# A minibinder for a DUF6908 domain-containing protein

An aspartate lying beside two phenylalanines marked the binding site on the target, a DUF6908 domain-containing protein from Euryarchaeota. All structures and binding effects described here came from computational prediction, and none from experiment.

Target sequence: MFINPILSTIERGYRKTMQDVFQSIYQKMAKIGVFDVRQYAVIESPPNVPLCIDKLSDDVYALSQNPEEEGVMYADPDMEIRVDHQKKTAEPLTFQVLEEKRVVYPAPGKVDLKARNELAHFLDNWLSDLIQKGFIRNQ

Starting binder: MTREEREEKFRKRVERVLKRMRQIEKLLAEIEASEEPNEHERATYEFMYRMLADILEDLVEEYEAAQ

Predicted complex (target, then binder):
């Protein structure tokens, strides 16, 4: 049974590409128009679930899609993202689906490196999917 | 909270997770049947499915431990 040969390879590659992933996330957020949002906005691209954008602080945004089930909306997903405009990078802080939340920084001075790497690759890909589906505020 | 209320809450959470997992299975099947599959969309739903499966395992373990 090959339990973790892929994880070992991914971890070695992560060191060479994680800065590129963080820069890619930043560029895609800019392309969508996230940084123009003052408090929040909703981007619609029917028939897709709308994209909600919340500015939580000077350098933290939340992006979410909240499908409806029997009149109730739930996160699917909701991600908080920290942005560095000087470095032009963005990184995931949290991920939520339904009632379940994962955090990259569970306590001061602590980091969950596995979550950071997995959520960064997910976020990078999710943003590409959103762009491809027409989630761009200038449109 | 009574035992019946705990069981009902647990059952509802499990049902939501399973329902979403079934919806994702259908979406993935539709993507795989497409002549031009959207790689980003497929990767998004594959990750979501894996996360929901992990959530389901955690919910069951939590409930069994509380018995």
């Amino acid at each position: 049974m090959f339990i973790n040969p892929i994880l070992s390879t991914i971890e070695r590659g992560y060191r060479k590409t994680m800065q590129d992933v963080f820069q890619s996330i930043y560029q895609k957020m800019a392309k969508i128009g996230v940084f123009d949002v003052r408090q929040y906005a909703v981007i619609e691209s029917p028939p897709n679930v709308p994209l909600c954008i919340d500015k939580l602080s000077d350098d933290v945004y939340a992006l979410s899609q909240n499908p409806e089930e029997e009149g109730v909306m739930y996160a699917d997903p909701d991600m908080e993202i920290r942005v560095d405009h000087q470095k032009k990078t963005a990184e995931p802080l949290t991920f939520q689906v339904l009632e379940e939340k994962r955090v990259v920084y569970p306590a001061p001075g602590k980091v969950d490196l596995k979550a950071r790497n997995e959520l960064a690759h997910f976020l990078d890909n999710w943003l590409s999917d959103l762009i491809q589906k027409g989630f761009i505020r200038n449109q | 909270m009574t035992r019946e209320e705990r069981e009902e809450k647990f059952r509802k959470r499990v049902e939501r997770v399973l329902k979403r997992m079934r919806q994702i299975e259908k979406l993935l099947a539709e993507i795989e049947a497409s002549e031009e599959p959207n790689e980003h969309e497929r990767a998004t739903y594959e990750f979501m499915y894996r996360m929901l499966a992990d959530i389901l395992e955690d919910l069951v373990e939590e409930y069994e431990a509380a018995q």

Helix 1 of the 67-residue binder offered basic side chains to acidic target residues, while helix 2 lay across the target's Phe95, Val97 and Phe122. Below, residues numbered up to 67 are the binder's, and higher numbers are the target's. Each step edited the parent sequence, meaning the best design so far, and was compared with it. Only improvements were carried forward.

## The central patch and its acidic border

The sequence containing asparagine in place of both His40 and Met48 was predicted to bind far more loosely. Met48 had packed against Asp76, Pro77, Phe95, Val97 and Phe122, whereas the shorter asparagine hardly reached this patch, a plausible cause of the loss. Asn40 kept a backbone hydrogen bond to Asn125 but traded the side-chain bond for one to Gln132.

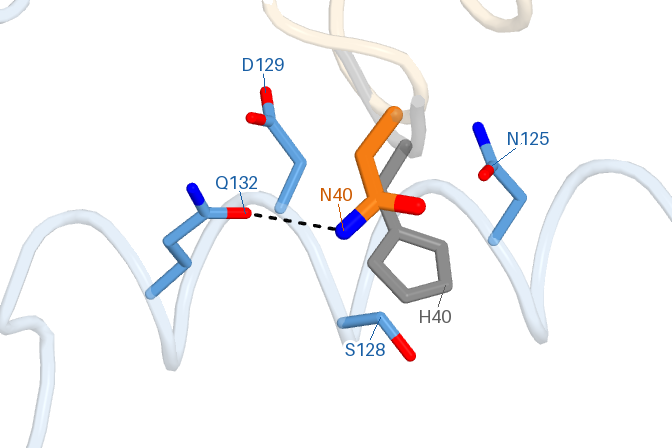
Asparagine (orange) in place of His40 (gray), with target Asn125, Ser128, Asp129 and Gln132 in blue. Throughout, dashed lines are the polar contacts of just the one model drawn; the description keeps to bonds found in a majority of the models.

With lysine in place of Arg13 and alanine in place of Arg20, modelled affinity was lower. Salt bridges from Arg13 to Glu99 and Glu100 and from Arg20 to Asp76 disappeared, as did that from the unedited Lys19 to Glu69. Lys13 preserved the charge but found no steady partner.

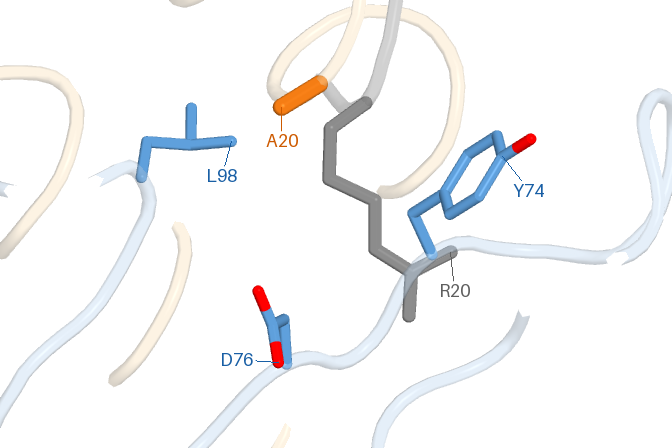
Alanine in place of Arg20, with target Tyr74, Asp76 and Leu98.

Modelling tyrosine in place of both Met48 and Met51 suggested poorer binding. Both rings packed against Phe95, and Tyr48 hydrogen-bonded to Asp76. However, His40 and Thr44 each lost a hydrogen bond to Asn125, so accommodating the rings may have disturbed the start of helix 2.

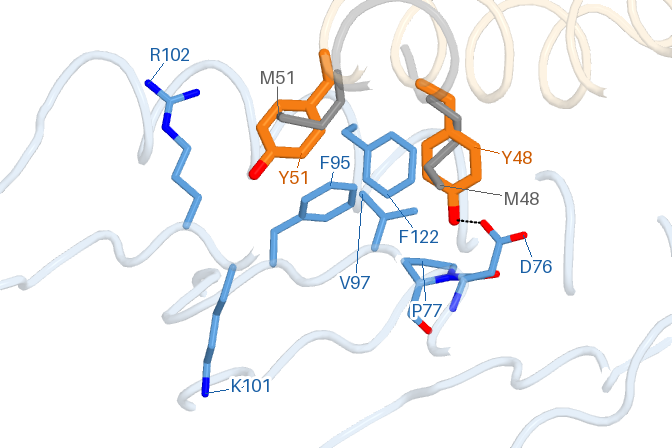
Tyrosines in place of Met48 and Met51, with target Asp76, Phe95, Arg102 and Phe122.

The sequence with tyrosine in place of Arg13, arginine in place of Gln23 and leucine in place of Met51 was computed to bind much more loosely. Tyr13 replaced salt bridges to Glu99 and Glu100 with hydrogen bonds and packing, and Leu51 exchanged Arg102 for Val97. Hydrogen bonds to Asn125 were again lost, and a new salt bridge from Arg23 to Glu69 evidently did not compensate.

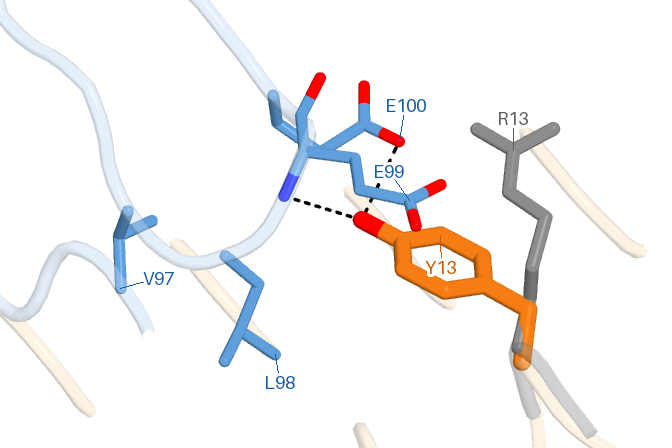
Tyrosine in place of Arg13, with target Glu99 and Glu100.

## The ends of helix 2

With glycine in place of Thr44 and aspartate in place of Glu62, predicted affinity was higher. Thr44 had packed against Phe122 and hydrogen-bonded to Asn125, while glycine only grazed them, and position 62 had no steady contact before or after. The contacts did not explain the gain. Both edits entered the parent sequence.

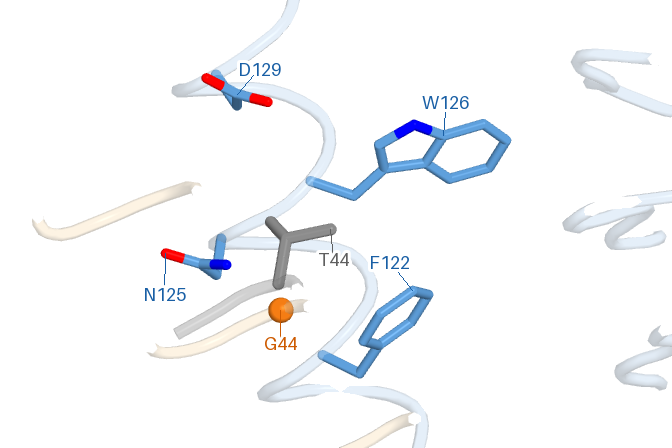
Glycine in place of Thr44, with target Phe122, Asn125 and Trp126.

Modelling histidine in place of Glu41 and tyrosine in place of Ile55 suggested far poorer binding. Glu41 had formed a salt bridge with Lys133, and Ile55 had rested against Glu100. The variant could not be placed reliably on the target, so its new contacts were unknown.

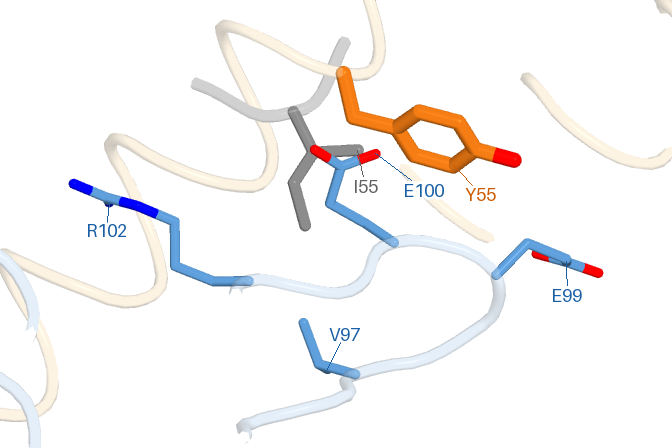
Tyrosine in place of Ile55, with target Val97, Glu100 and Arg102.

The sequence containing valine in place of Gly44, lysine in place of Ile55 and glutamate in place of Asp58 was predicted to bind about as tightly as the parent sequence, which was retained. Val44 added packing against Phe122, Asn125 and Trp126, and Lys55 reached the backbone of Lys101 while still touching Glu100. Losses elsewhere, including the His40 backbone bond to Asn125, may have offset these gains.

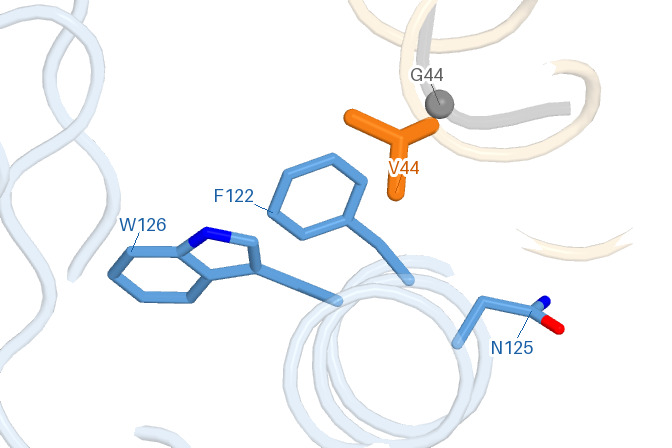
Valine in place of Gly44, with target Phe122, Asn125 and Trp126.

## The acidic loops and neighbouring surfaces

With tyrosine in place of each of Arg16, Lys19 and Phe47, computed affinity was far lower. The basic residues had paired with Glu99, Glu69 and Glu70, and Phe47 had nestled among Phe95, Glu118, Leu119 and Phe122. Lost charge or a buried hydroxyl could have been responsible, but no dependable arrangement emerged to show which.

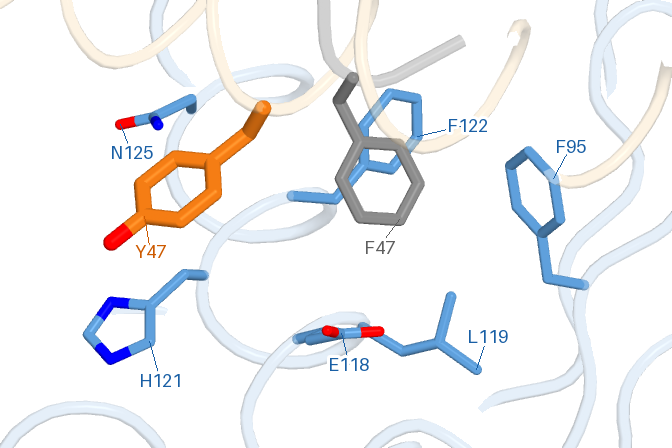
Tyrosine in place of Phe47, with target Phe95, Leu119 and Phe122.

Modelling glutamate in place of Arg20, phenylalanine in place of Leu52 and arginine in place of Ile55 suggested much poorer binding. The original residues had contacted Asp76, Val97 and Glu100, respectively. Glu20 might have repelled Asp76, although the complex was too uncertain to confirm this.

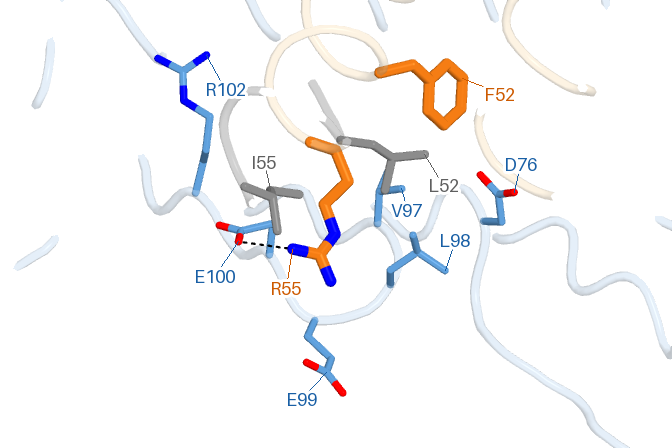
Arginine in place of Ile55 and phenylalanine in place of Leu52, with target Val97 and Glu100.

The sequence with asparagine in place of His40, glycine in place of Ile55 and glutamate in place of Asp58 was expected to bind far more loosely. Here Asn40 touched Asn125 without the histidine's hydrogen bonds, Gly55 scarcely met Glu100, and Met48 lost Phe95. Position 58 remained out of contact. The thinner interface probably mattered, but this step isolated no single cause.

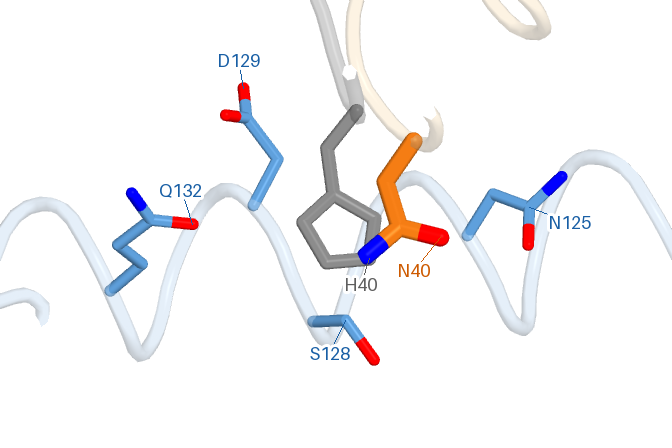
Asparagine in place of His40, with target Asn125, Ser128 and Asp129.

With lysine in place of Leu52 and isoleucine in place of Leu59, predicted affinity fell sharply. Lys52 gave up packing against Val97 for a salt bridge with Asp76, while Ile59 kept the contact with Glu100. Stripping water from a charge is costly, and the new ion pair may not have repaid that cost.

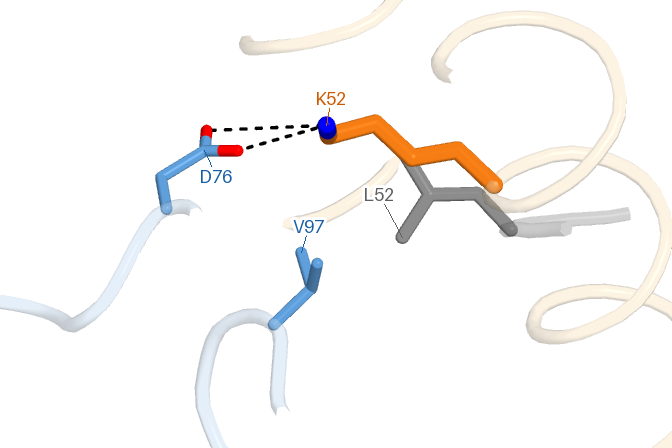
Lysine in place of Leu52, with target Asp76 and Val97.

Modelling lysine in place of Arg20 and isoleucine in place of Leu52 pointed to poorer binding. These conservative edits kept their respective partners, Asp76 and Val97. Elsewhere Phe47 lost Phe95 and Lys19 lost Glu70 as other contacts formed, suggesting that side-chain shape influenced how the helices settled.

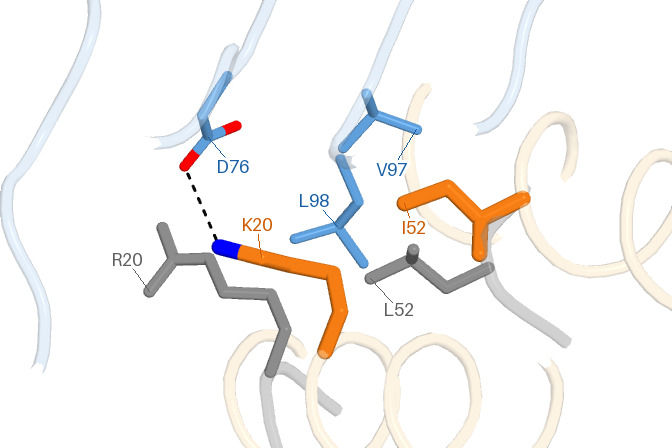
Lysine in place of Arg20 and isoleucine in place of Leu52, with target Asp76, Val97 and Leu98.

The sequence containing valine in place of Arg16 and phenylalanine in place of Lys19 was predicted to bind much more loosely. Salt bridges to Glu99, Glu69 and Glu70 vanished, leaving Val16 brushing Leu98 and Phe19 without a steady partner. Nonpolar side chains apparently had little to offer these acidic loops.

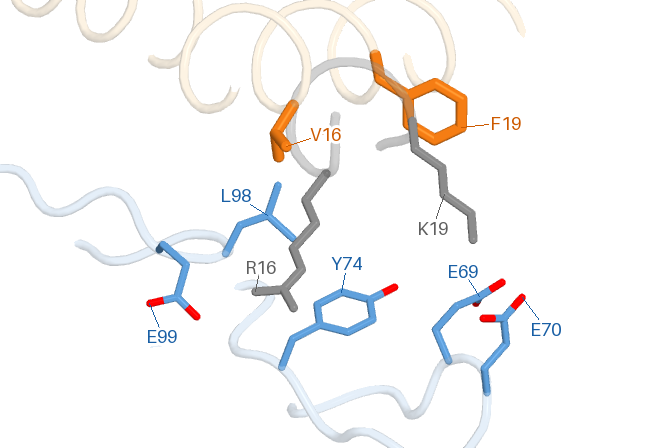
Valine in place of Arg16 and phenylalanine in place of Lys19, with target Glu69, Glu70 and Glu99.

## Around Asp76 and Phe95

With arginine in place of Met48, leucine in place of Ile55 and serine in place of Asp58, modelled affinity was far lower. Arg48 gained a salt bridge to Asp76 but lacked the methionine's packing against Pro77 and Val97. Leu55 still touched Glu100, whereas Leu59 no longer did, and Ser58 made no steady contact. The loss could not be assigned to one edit.

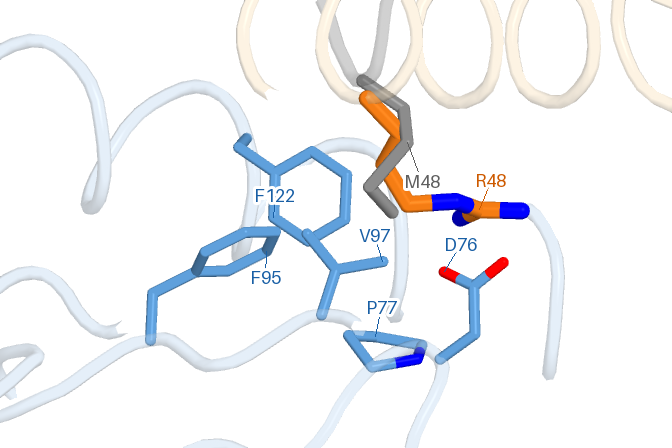
Arginine in place of Met48, with target Asp76, Pro77, Phe95, Val97 and Phe122.

Modelling asparagine in place of His40, lysine in place of Met48 and phenylalanine in place of Met51 suggested better binding. Lys48 paired with Asp76 and still lay against Phe122. Phe51 kept Phe95 and exchanged Arg102 for Val97, Glu100 and Lys101, perhaps covering nonpolar surface that Met48 had vacated. Asn40 hydrogen-bonded to Asn125 and Gln132, but it had also appeared in two unfavourable steps, so credit belonged to the combination. All three edits joined the parent sequence.

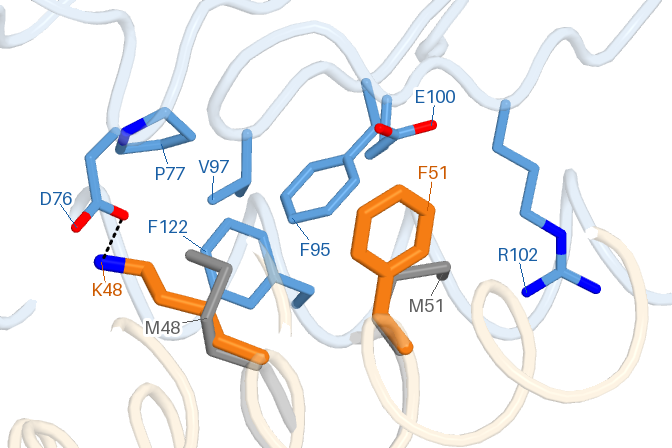
Lysine in place of Met48 and phenylalanine in place of Met51, with target Asp76, Phe95, Val97 and Phe122.

The sequence with threonine in place of both Ala43 and Gly44 and arginine in place of Lys48 bound with roughly unchanged predicted tightness and was not kept. Thr43 only skimmed Asn125, Thr44 added packing, and Asn40 lost its hold on Asn125. Arg48 preserved the Asp76 salt bridge, suggesting that either basic residue could serve in this background.

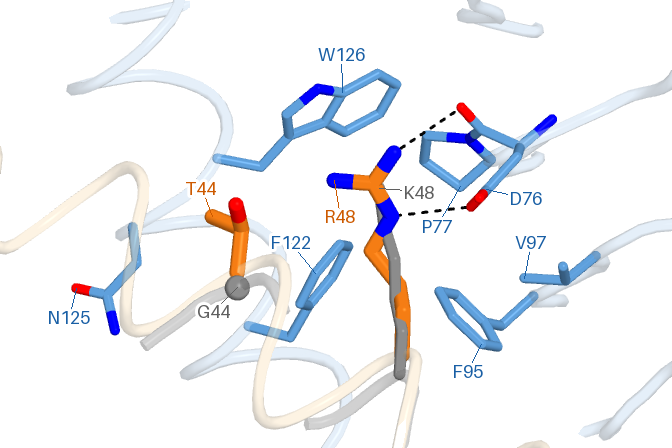
Arginine in place of Lys48 and threonine in place of Gly44, with target Asp76, Phe122 and Asn125.

## The Lys133 edge and the wider site

With arginine in place of Glu41 and tryptophan in place of Phe47, computed affinity was much lower. Arg41 turned a salt bridge with Lys133 into a close approach of like charges. Trp47 kept the phenylalanine's partners, although its bulk may also have contributed.

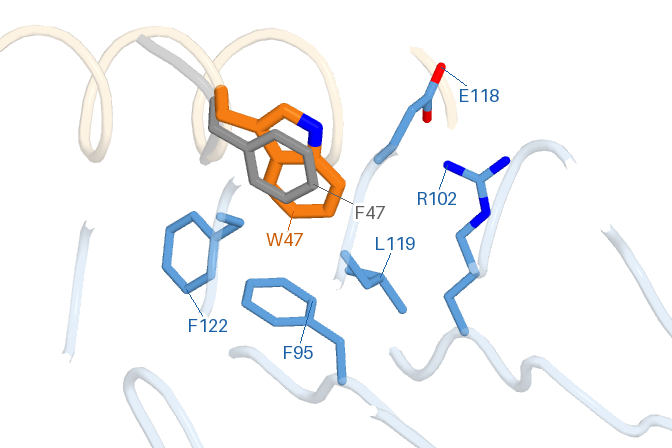
Tryptophan in place of Phe47, with target Phe95, Glu118, Leu119 and Phe122.

Modelling aspartate in place of Glu41 and valine in place of Phe51 indicated far poorer binding. The shorter acid lost Lys133 and sat near the like-charged Asp129. Val51 touched Phe95 and Leu119 but lost Val97, Glu100 and Lys101, and the binder shifted on the target. Reach may have mattered at either position.

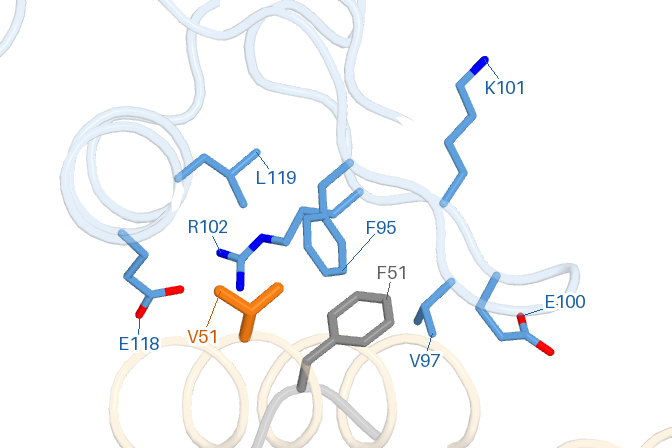
Valine in place of Phe51, with target Phe95, Val97 and Leu119.

The sequence containing histidine in place of Arg16, lysine in place of Glu41 and valine in place of Ala43 was predicted to bind more loosely. His16 found Glu69, Tyr74 and Leu98, and Val43 packed against Asn125. These contacts seemingly did not make up for the lost salt bridges to Glu99 and Lys133.

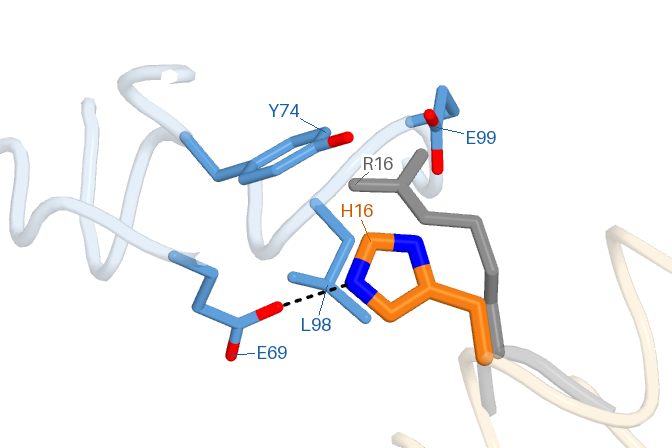
Histidine in place of Arg16, with target Glu69, Tyr74, Leu98 and Glu99.

## The whole interface

The best design overall was: MTREEREEKFRKRVERVLKRMRQIEKLLAEIEASEEPNENERAGYEFKYRFLADILEDLVEDYEAAQ

It carried Asn40, Gly44, Lys48, Phe51 and Asp62. Its interface was modelled with confidence, and its predicted binding was far better than that of the starting binder.

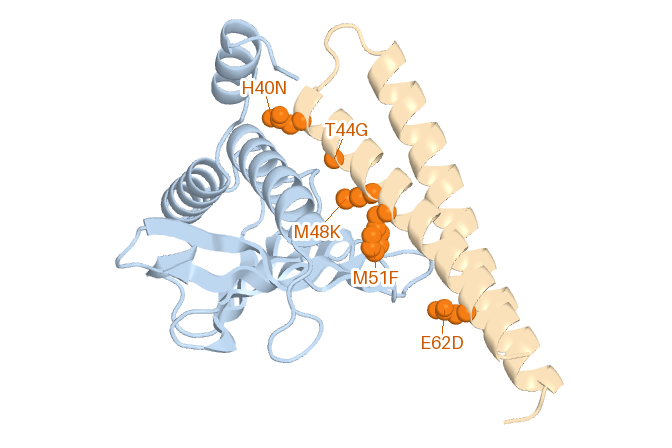
The final complex, with the target pale blue, the binder pale orange and side chains that differ from the start as orange spheres.

At the centre, the predictions favoured phenylalanines at binder positions 47 and 51 against the target's Phe95, and leucine at 52 against Val97. A long basic residue at 48 suited Asp76 when Phe51 and Asn40 accompanied it. Around this core they favoured Arg13, Arg16, Lys19 and Arg20 facing the target's acids, glutamate at 41 reaching Lys133, and a side chain at 55 able to lie against Glu100. Position 44 accepted glycine, valine or threonine.

The predictions disfavoured designs that removed positive charge from helix 1, shortened or reversed the acid at 41, enlarged Phe47, shrank Phe51 or put a charge at 52. Because every step combined edits, these preferences remained inferences, and an added salt bridge alone was no assurance of better predicted binding.